Target: Cupin domain protein (Bacteria)

Target sequence: MEETMNQELIEIKSCGEPGYHPLVYFGGWRVAFLNDTARFHLEQIREMQRHNTSDEVFLLIQGSCTLYVAAALESGIGEITAVELEPGRMYNVRKGVWHTHVTGPGAKIAIIEDADVSPDNSELISVDPRALYEAQNRENGGGAGNALPTQNGE

Starting nanobody (VHH), numbered sequentially along the chain: EVQLVESGGGLVQPGGSLRLSCAASGFDLSFYTMYWVRQAPGKGLEWVSEIGVRDGKTKYADSVEGRFTISRDNAKNTLYLQMNSLRPEDTAVYYCAKFDPKDWTPENRFGSRGQGTLVTVSS

Structure prediction before any mutation:
């Protein structure tokens, strides 16, 4: 357990471990930390997901994170757009939108979403990480292609 | 270091009861959807039961509904499966599993699980 002091008056939660960690729940929502780990690096992404009953808010706390979003189409997935998170901004991924996230070294993101997000109300779709790389290049104005696939030897 | 340790399995006669335990460490199990799954000899994994976050809804496979009860004790960070009216077809290794919303596939949503505990129902 992270911390039990003062739980009657104020609940204090933190987590530095890699990956996704829900920490605070109330009513129908939860707040989690998304901490950088190897599986969130561009070369490791194989799926995008969508939540069919709720939105999902991302707030960058430290490091870097790129959100990839696309409309859901009858044929599958629409054009993927890369969104670089900026500190101090909230990014609300709308219900039903395909999305995934790519983190940089030491990234920490707060995620606010419905507490009941599960496989029963969510879907996955396969994606080639090259499509994410191409989307990022379009948003960055065609930056050097060799910088992303080779940065960490992943 | 996420760990799940199942216990409480054993040999029991048809009609008998067992209570399985799953001790969790490295995370607060109440913040995750938790599953019981089982693997009968020569078979794949079968979902048995789940309990939602923060004492949310419980769900059961049709084959165990009315006989099995999933619960958890948040103070002990422990998940339970009460199994009553056991049948020979309930014979399996039973695992508890943690659902990770950011690391799952349709084929393996039970990937974060313990080593299991064997339940044998035989007369």
């Amino acid at each position: 357990m992270e911390e039990t002091m003062n739980q009657e008056l104020i609940e204090i939660k933190s987590c530095g471990e890699p990956g996704y960690h829900p920490l605070v729940y109330f009513g129908g929502w939860r707040v989690a930390f998304l901490n950088d780990t190897a599986r969130f690096h561009l070369e490791q992404i194989r799926e995008m997901q969508r939540h069919n009953t709720s939105d999902e808010v991302f707030l960058l706390i430290q490091g870097s994170c790129t959100l990839y979003v696309a409309a859901a189409l009858e044929s599958g997935i629409g054009e993927i757009t890369a969104v670089e998170l900026e500190p101090g901004r909230m990014y609300n991924v709308r219900k039903g939108v395909w999305h995934t996230h790519v983190t940089g070294p030491g990234a920490k993101i707060a995620i606010i979403e419905d507490a009941d997000v599960s496989p029963d109300n969510s879907e996955l779709i396969s994606v080639d990480p090259r499509a994410l790389y191409e989307a990022q290049n379009r948003e960055n104005g065609g930056g050097a292609g060799n910088a992303l696939p080779t940065q960490n030897g992943e | 270091e996420v760990q799940l340790v199942e216990s409480g399995g054993g040999l029991v006669q048809p009609g008998g009861s067992l209570r399985l335990s799953c001790a969790a460490s490295g995370f607060d199990l109440s913040f995750y959807t938790m599953y019981w799954v089982r693997q009968a000899p020569g078979k794949g994994l079968e979902w048995v039961s789940e309990i939602g976050v923060r004492d949310g809804k419980t769900k059961y496979a049709d084959s165990v509904e009315g006989r099995f009860t999933i619960s958890r004790d948040n103070a002990k960070n422990t998940l339970y499966l009460q199994m009553n009216s056991l049948r020979p077809e309930d014979t399996a290794v039973y695992y508890c599993a943690k659902f990770d919303p950011k690391d799952w596939t349709p084929e393996n949503r039970f990937g974060s699980r313990g080593q299991g505990t064997l339940v044998t129902v035989s007369s």

Nothing here was measured: all structures and binding effects were predicted by computation.

## Variant 1

The binder variant Tyr32Asn/Pro101Tyr was built from the starting design and was predicted to be far weaker. Tyr32 had rested on target Pro22, while Pro101 had touched target Tyr20 and hydrogen-bonded through its backbone to target Gln49. No reliable pose emerged, perhaps because CDR3 needed proline's compact, rigid ring. The start remained the working design.

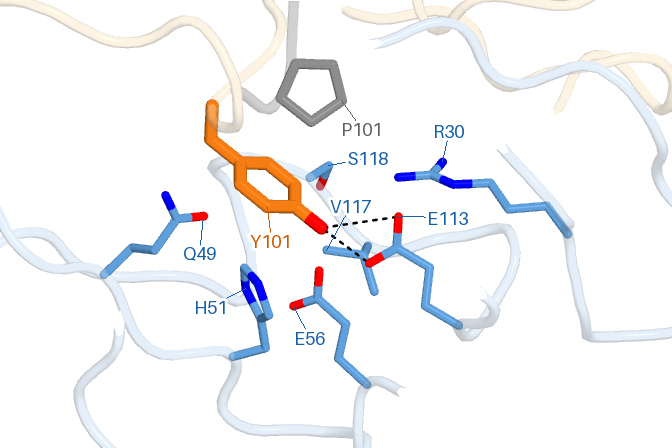
Pro101Tyr near target Arg30, Gln49 and Val117, with the old side chain gray, the new one orange and target residues blue. In every panel, a dashed line is a polar contact in that particular model; the text goes by what most predictions agree on, which may be fewer bonds.

## Variant 2

Lys59Leu/Asp100Asn greatly destabilized the modelled complex. Leucine could not keep binder Lys59's salt bridge to target Asp120, and Asp100 had only grazed target Tyr20. Both swaps removed a charge, but without a dependable pose it was unclear which mattered.

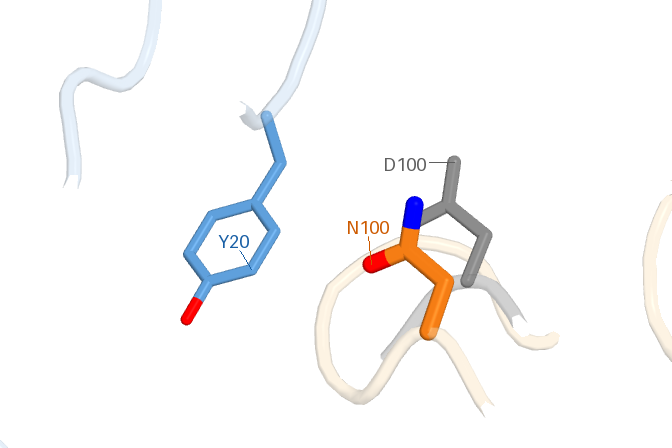
Asp100Asn beside target Tyr20.

## Variant 3

After Asp55Gly/Lys102Tyr, predicted binding deteriorated. Binder Asp55 had made no lasting contact, whereas Lys102 had lain against the target's Tyr20, Phe40 and His101, hydrogen-bonded to its Gln49 and formed a salt bridge with its Glu56. The new placement was uncertain, but a stiff, bulky ring may have fitted this pocket poorly.

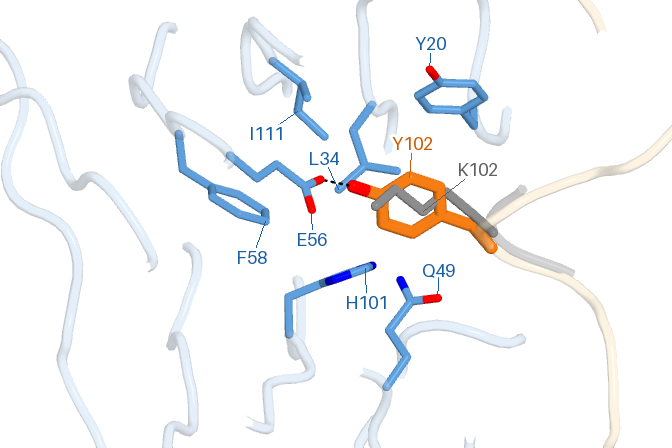
Lys102Tyr among target Tyr20, Gln49, Glu56 and His101.

## Variant 4

Lys102Tyr/Thr105Ser made for a worse predicted binder, with no settled pose. Binder Thr105 had only brushed target Glu47 and Leu124. Tyr102 had now fared poorly alongside two different peripheral swaps, making it the likelier cause.

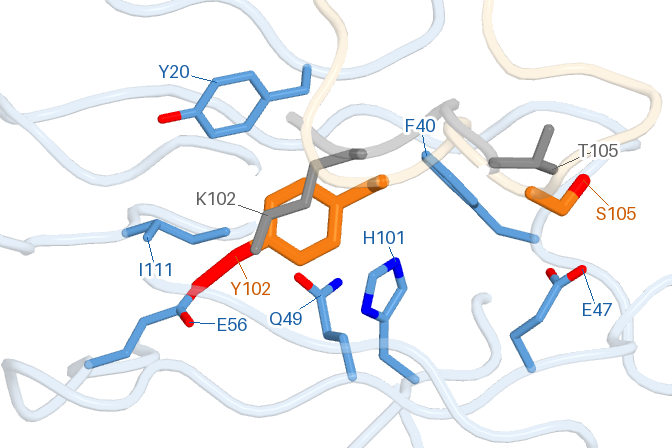
Lys102Tyr/Thr105Ser with target Tyr20, Phe40, Glu47 and His101.

## Variant 5

With Phe99Val/Pro101Ala, the complex was expected to be much less stable. Binder Phe99 had covered target Ser118 and Pro119, and Pro101 had met target Tyr20. The smaller replacements plausibly buried less surface and loosened the loop, though the variant could not be placed reliably.

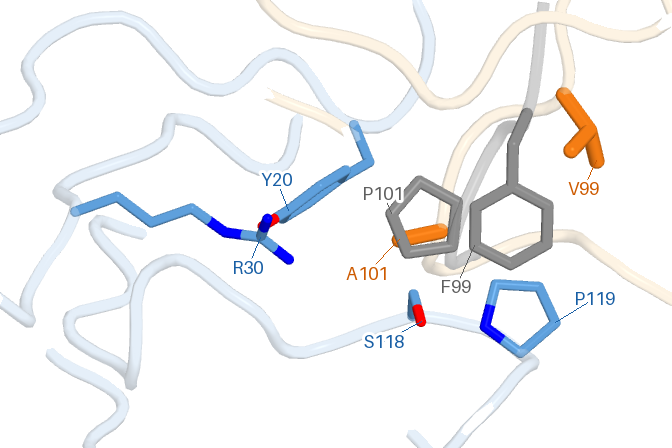
Phe99Val/Pro101Ala near target Tyr20, Arg30, Ser118 and Pro119.

## Variant 6

For predicted binding, Trp104Gln/Thr105Ser was detrimental. Binder Trp104 had leaned on target Pro119 and Leu124, nonpolar residues that probably suited a broad indole better than a polar amide. The pose was unresolved, and a cost from trimming the lightly engaged Thr105 could not be excluded.

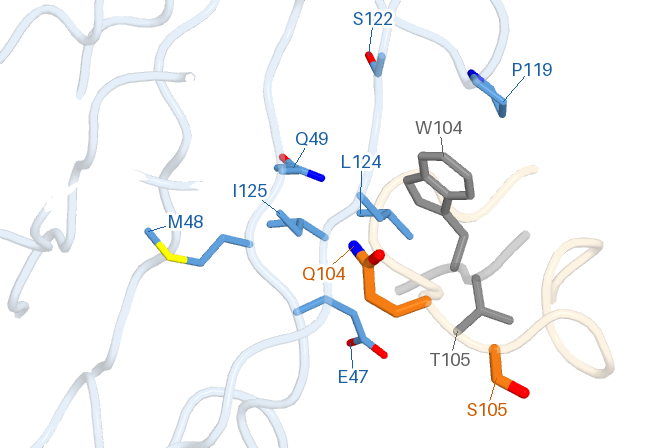
Trp104Gln/Thr105Ser, laid onto the earlier design's pose, with target Glu47, Gln49, Pro119 and Leu124.

## Variant 7

The Phe31Leu/Lys102Asn variant was predicted to bind more strongly than the working design, and replaced it. Leu31 kept the contacts with target Pro22 and Tyr25, including the backbone hydrogen bond to Tyr25, but not those with target Lys13 and Leu23. Asn102 stayed among the target's Tyr20, Phe40 and His101 and also reached its Leu34. It traded lysine's bonds to target Gln49 and Glu56 for a hydrogen bond to target His101 and a backbone one to target Arg39, suggesting that a short amide suited the pocket.

Elsewhere, binder Asp100 settled against target Tyr20, and binder Trp104 gained a hydrogen bond to target Gln49 and contact with target Glu123. Target Asp120 lost both its salt bridge to binder Lys59 and its closeness to the like-charged binder Glu50. Neither swap could be credited alone.

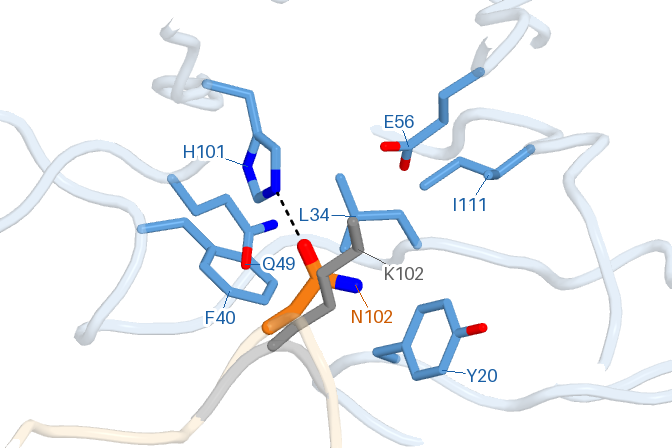
Lys102Asn among target Tyr20, Leu34, Phe40 and His101.

## Variant 8

Val53Tyr/Pro101Trp severely destabilized the predicted complex. Binder Val53 had sat against target Tyr25, and Pro101 against target Tyr20 with its backbone bonded to target Gln49. Large aromatics may have crowded these sites, but there was no trustworthy pose to confirm it.

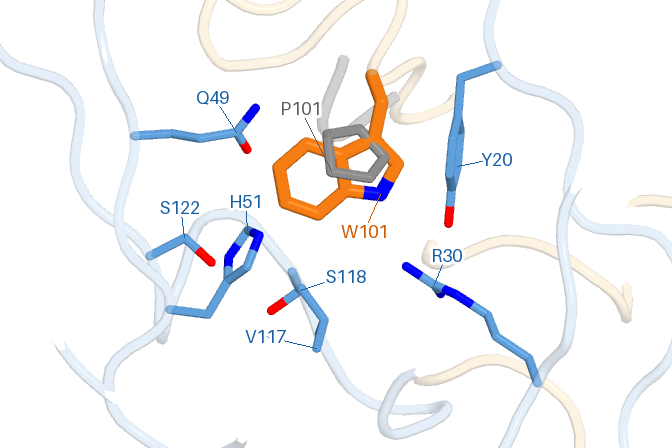
Pro101Trp near target Tyr20, Arg30, Gln49 and Val117.

## Variant 9

Computed binding after Phe99Trp/Phe110Val deteriorated sharply. Trp99 touched target Val117, Ser118 and Pro119 as phenylalanine had, but Val110 lost the hold on target Pro119. Binder Asn102 also slipped from target Leu34 and His101, suggesting a shift in CDR3. The return of binder Lys59's salt bridge to target Asp120 did not compensate.

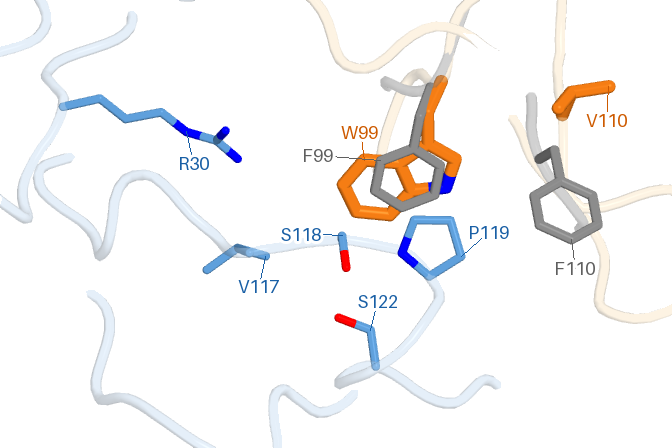
Phe99Trp/Phe110Val with target Val117, Ser118 and Pro119.

## Variant 10

Asn102His/Arg109Phe made for a far worse binder in the predictions, and its position was uncertain. Phenylalanine's side chain could not replace the hydrogen bond from binder Arg109 to the backbone of target Pro119. Histidine, like tyrosine, may also have been too bulky for the pocket by target Tyr20 and His101.

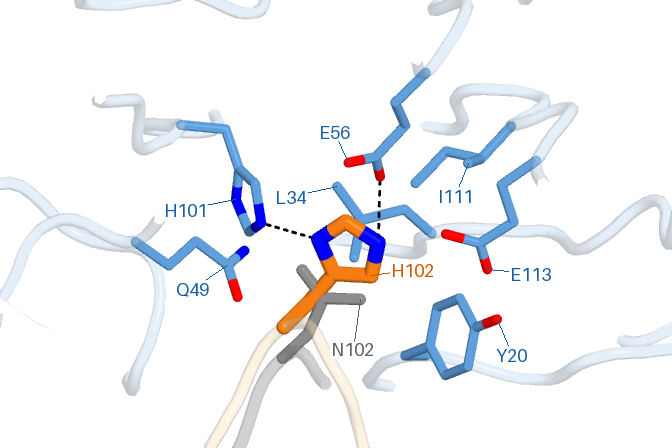
Asn102His among target Tyr20, Leu34, Gln49 and His101.

## Variant 11

Once the binder acquired Asn102Tyr/Trp104Phe, the complex was predicted to be far less stable. A ring again occupied position 102, where asparagine had bonded to target His101, and Phe104 lacked the indole NH that could donate a hydrogen bond to target Gln49. With no firm pose, either swap could have been responsible.

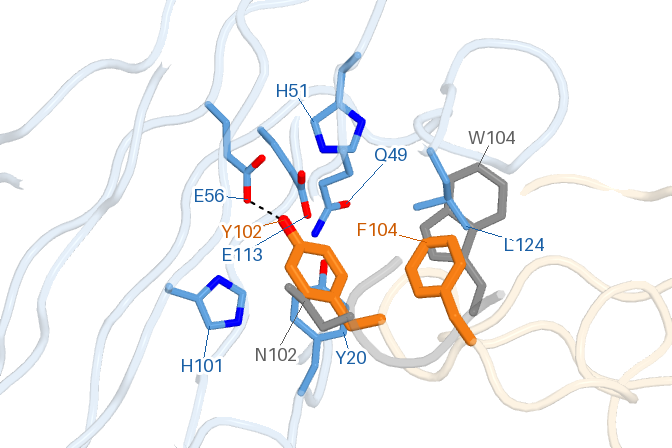
Asn102Tyr/Trp104Phe with target Tyr20, Gln49, His101 and Leu124.

## Variant 12

Asp100Leu/Thr105Val was strongly detrimental to modelled binding. In the working design, Asp100 lay against target Tyr20 and formed a salt bridge with target Arg39, while Thr105 hardly reached the target. Losing the charge seemed the likelier cause, although the new contacts could not be established.

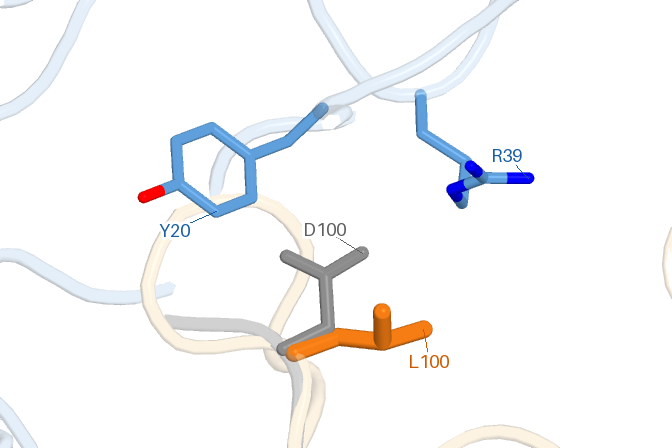
Asp100Leu beside target Tyr20 and Arg39.

## Variant 13

Built from the working design, Tyr32Ile/Pro101Leu was by far the weaker predicted binder. It altered the residues facing target Pro22 and Tyr20 and yielded no credible pose. Small, aliphatic and aromatic replacements for binder Pro101 had all fared badly, pointing to a need for proline's backbone constraint, though each came with a second swap.

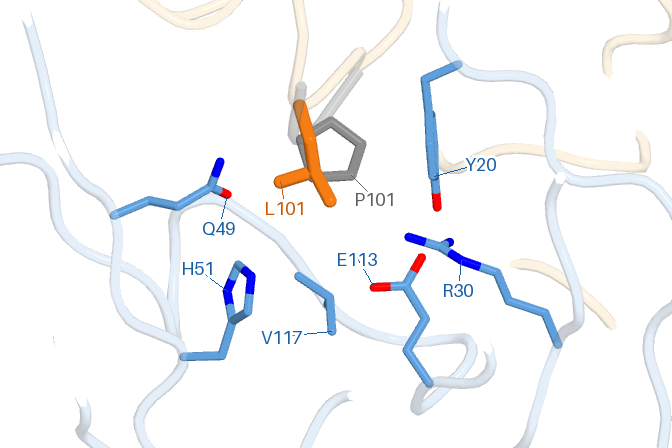
Pro101Leu near target Tyr20, Arg30, Gln49 and Val117.

## Variant 14

Asp103Tyr/Arg109Met greatly destabilized the computed complex. Tyr103 still touched target Arg39 but lost the salt bridge, and Met109 kept neither arginine's packing nor its hydrogen bond at target Pro119. Binder Asn102 also lost its backbone bond to target Arg39 and its contact with target Phe40, and binder Trp104 left target Pro119. New packing of binder Thr105 against target Glu47 apparently could not offset this.

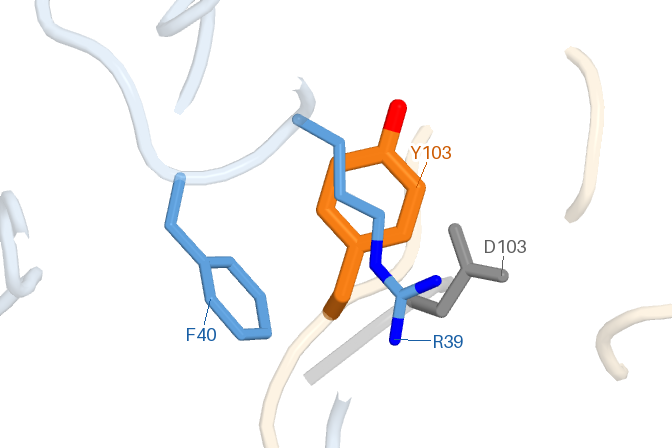
Asp103Tyr beside target Arg39 and Phe40.

## Variant 15

After Gly52Lys/Phe110Tyr, predicted binding improved, and both swaps entered the working design. Gly52 had made no consistent contact, whereas Lys52 formed a salt bridge with target Asp116. Tyr110 kept an aromatic ring on target Pro119. Binder Glu50 again approached the like-charged target Asp120. The added bridge was a plausible source of the gain, but was not tested alone.

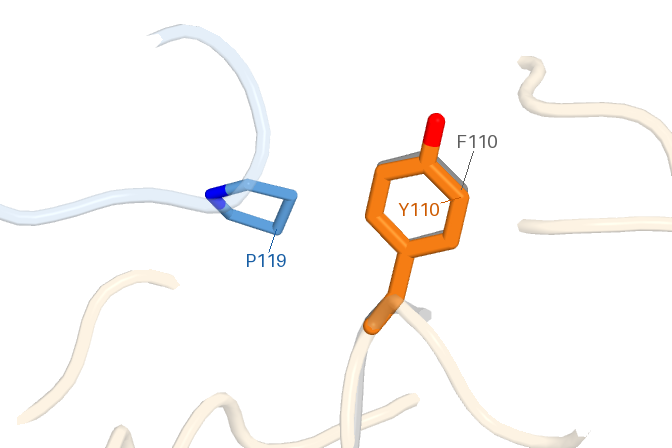
Phe110Tyr beside target Pro119.

## The resulting design

The best design overall was variant 15, which carried Phe31Leu/Gly52Lys/Lys102Asn/Phe110Tyr and was predicted to bind far better than the start. Confidence in its modelled interface was moderate.

Final sequence: EVQLVESGGGLVQPGGSLRLSCAASGFDLSLYTMYWVRQAPGKGLEWVSEIKVRDGKTKYADSVEGRFTISRDNAKNTLYLQMNSLRPEDTAVYYCAKFDPNDWTPENRYGSRGQGTLVTVSS

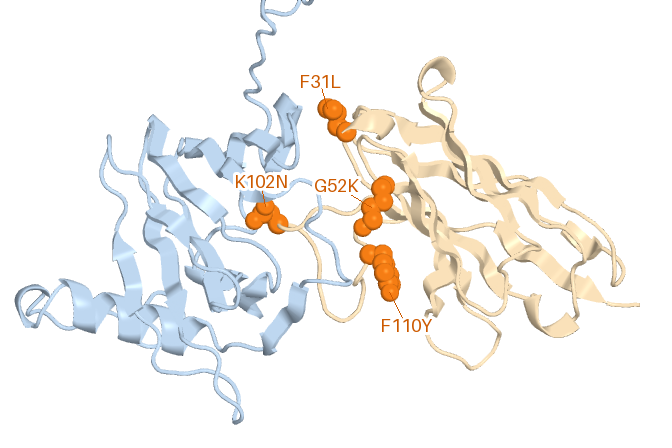
The whole final complex, with the target pale blue, the binder pale orange and side chains that differ from the start as orange spheres.

## What the predictions favored

CDR3 carried most of the interface. The predictions favored binder Pro101 against target Tyr20, a compact amide at binder 102 beside target His101, and binder Asp100 and Asp103 paired with target Arg39. Around target Pro119, they favored binder Phe99, Trp104, a hydrogen-bonding Arg109 and an aromatic ring at 110. Outside CDR3, the best design set binder Leu31, Val53 and Arg54 against target Tyr25, binder Tyr32 on target Pro22, and a positive charge at binder 52 opposite target Asp116.

In the binder, the predictions disfavored replacing Pro101, putting a ring at 102, shrinking 104 or 110, resizing 99, and removing the charges at 100, 103 or 109. Because all swaps came in pairs, each single-position preference remained an inference.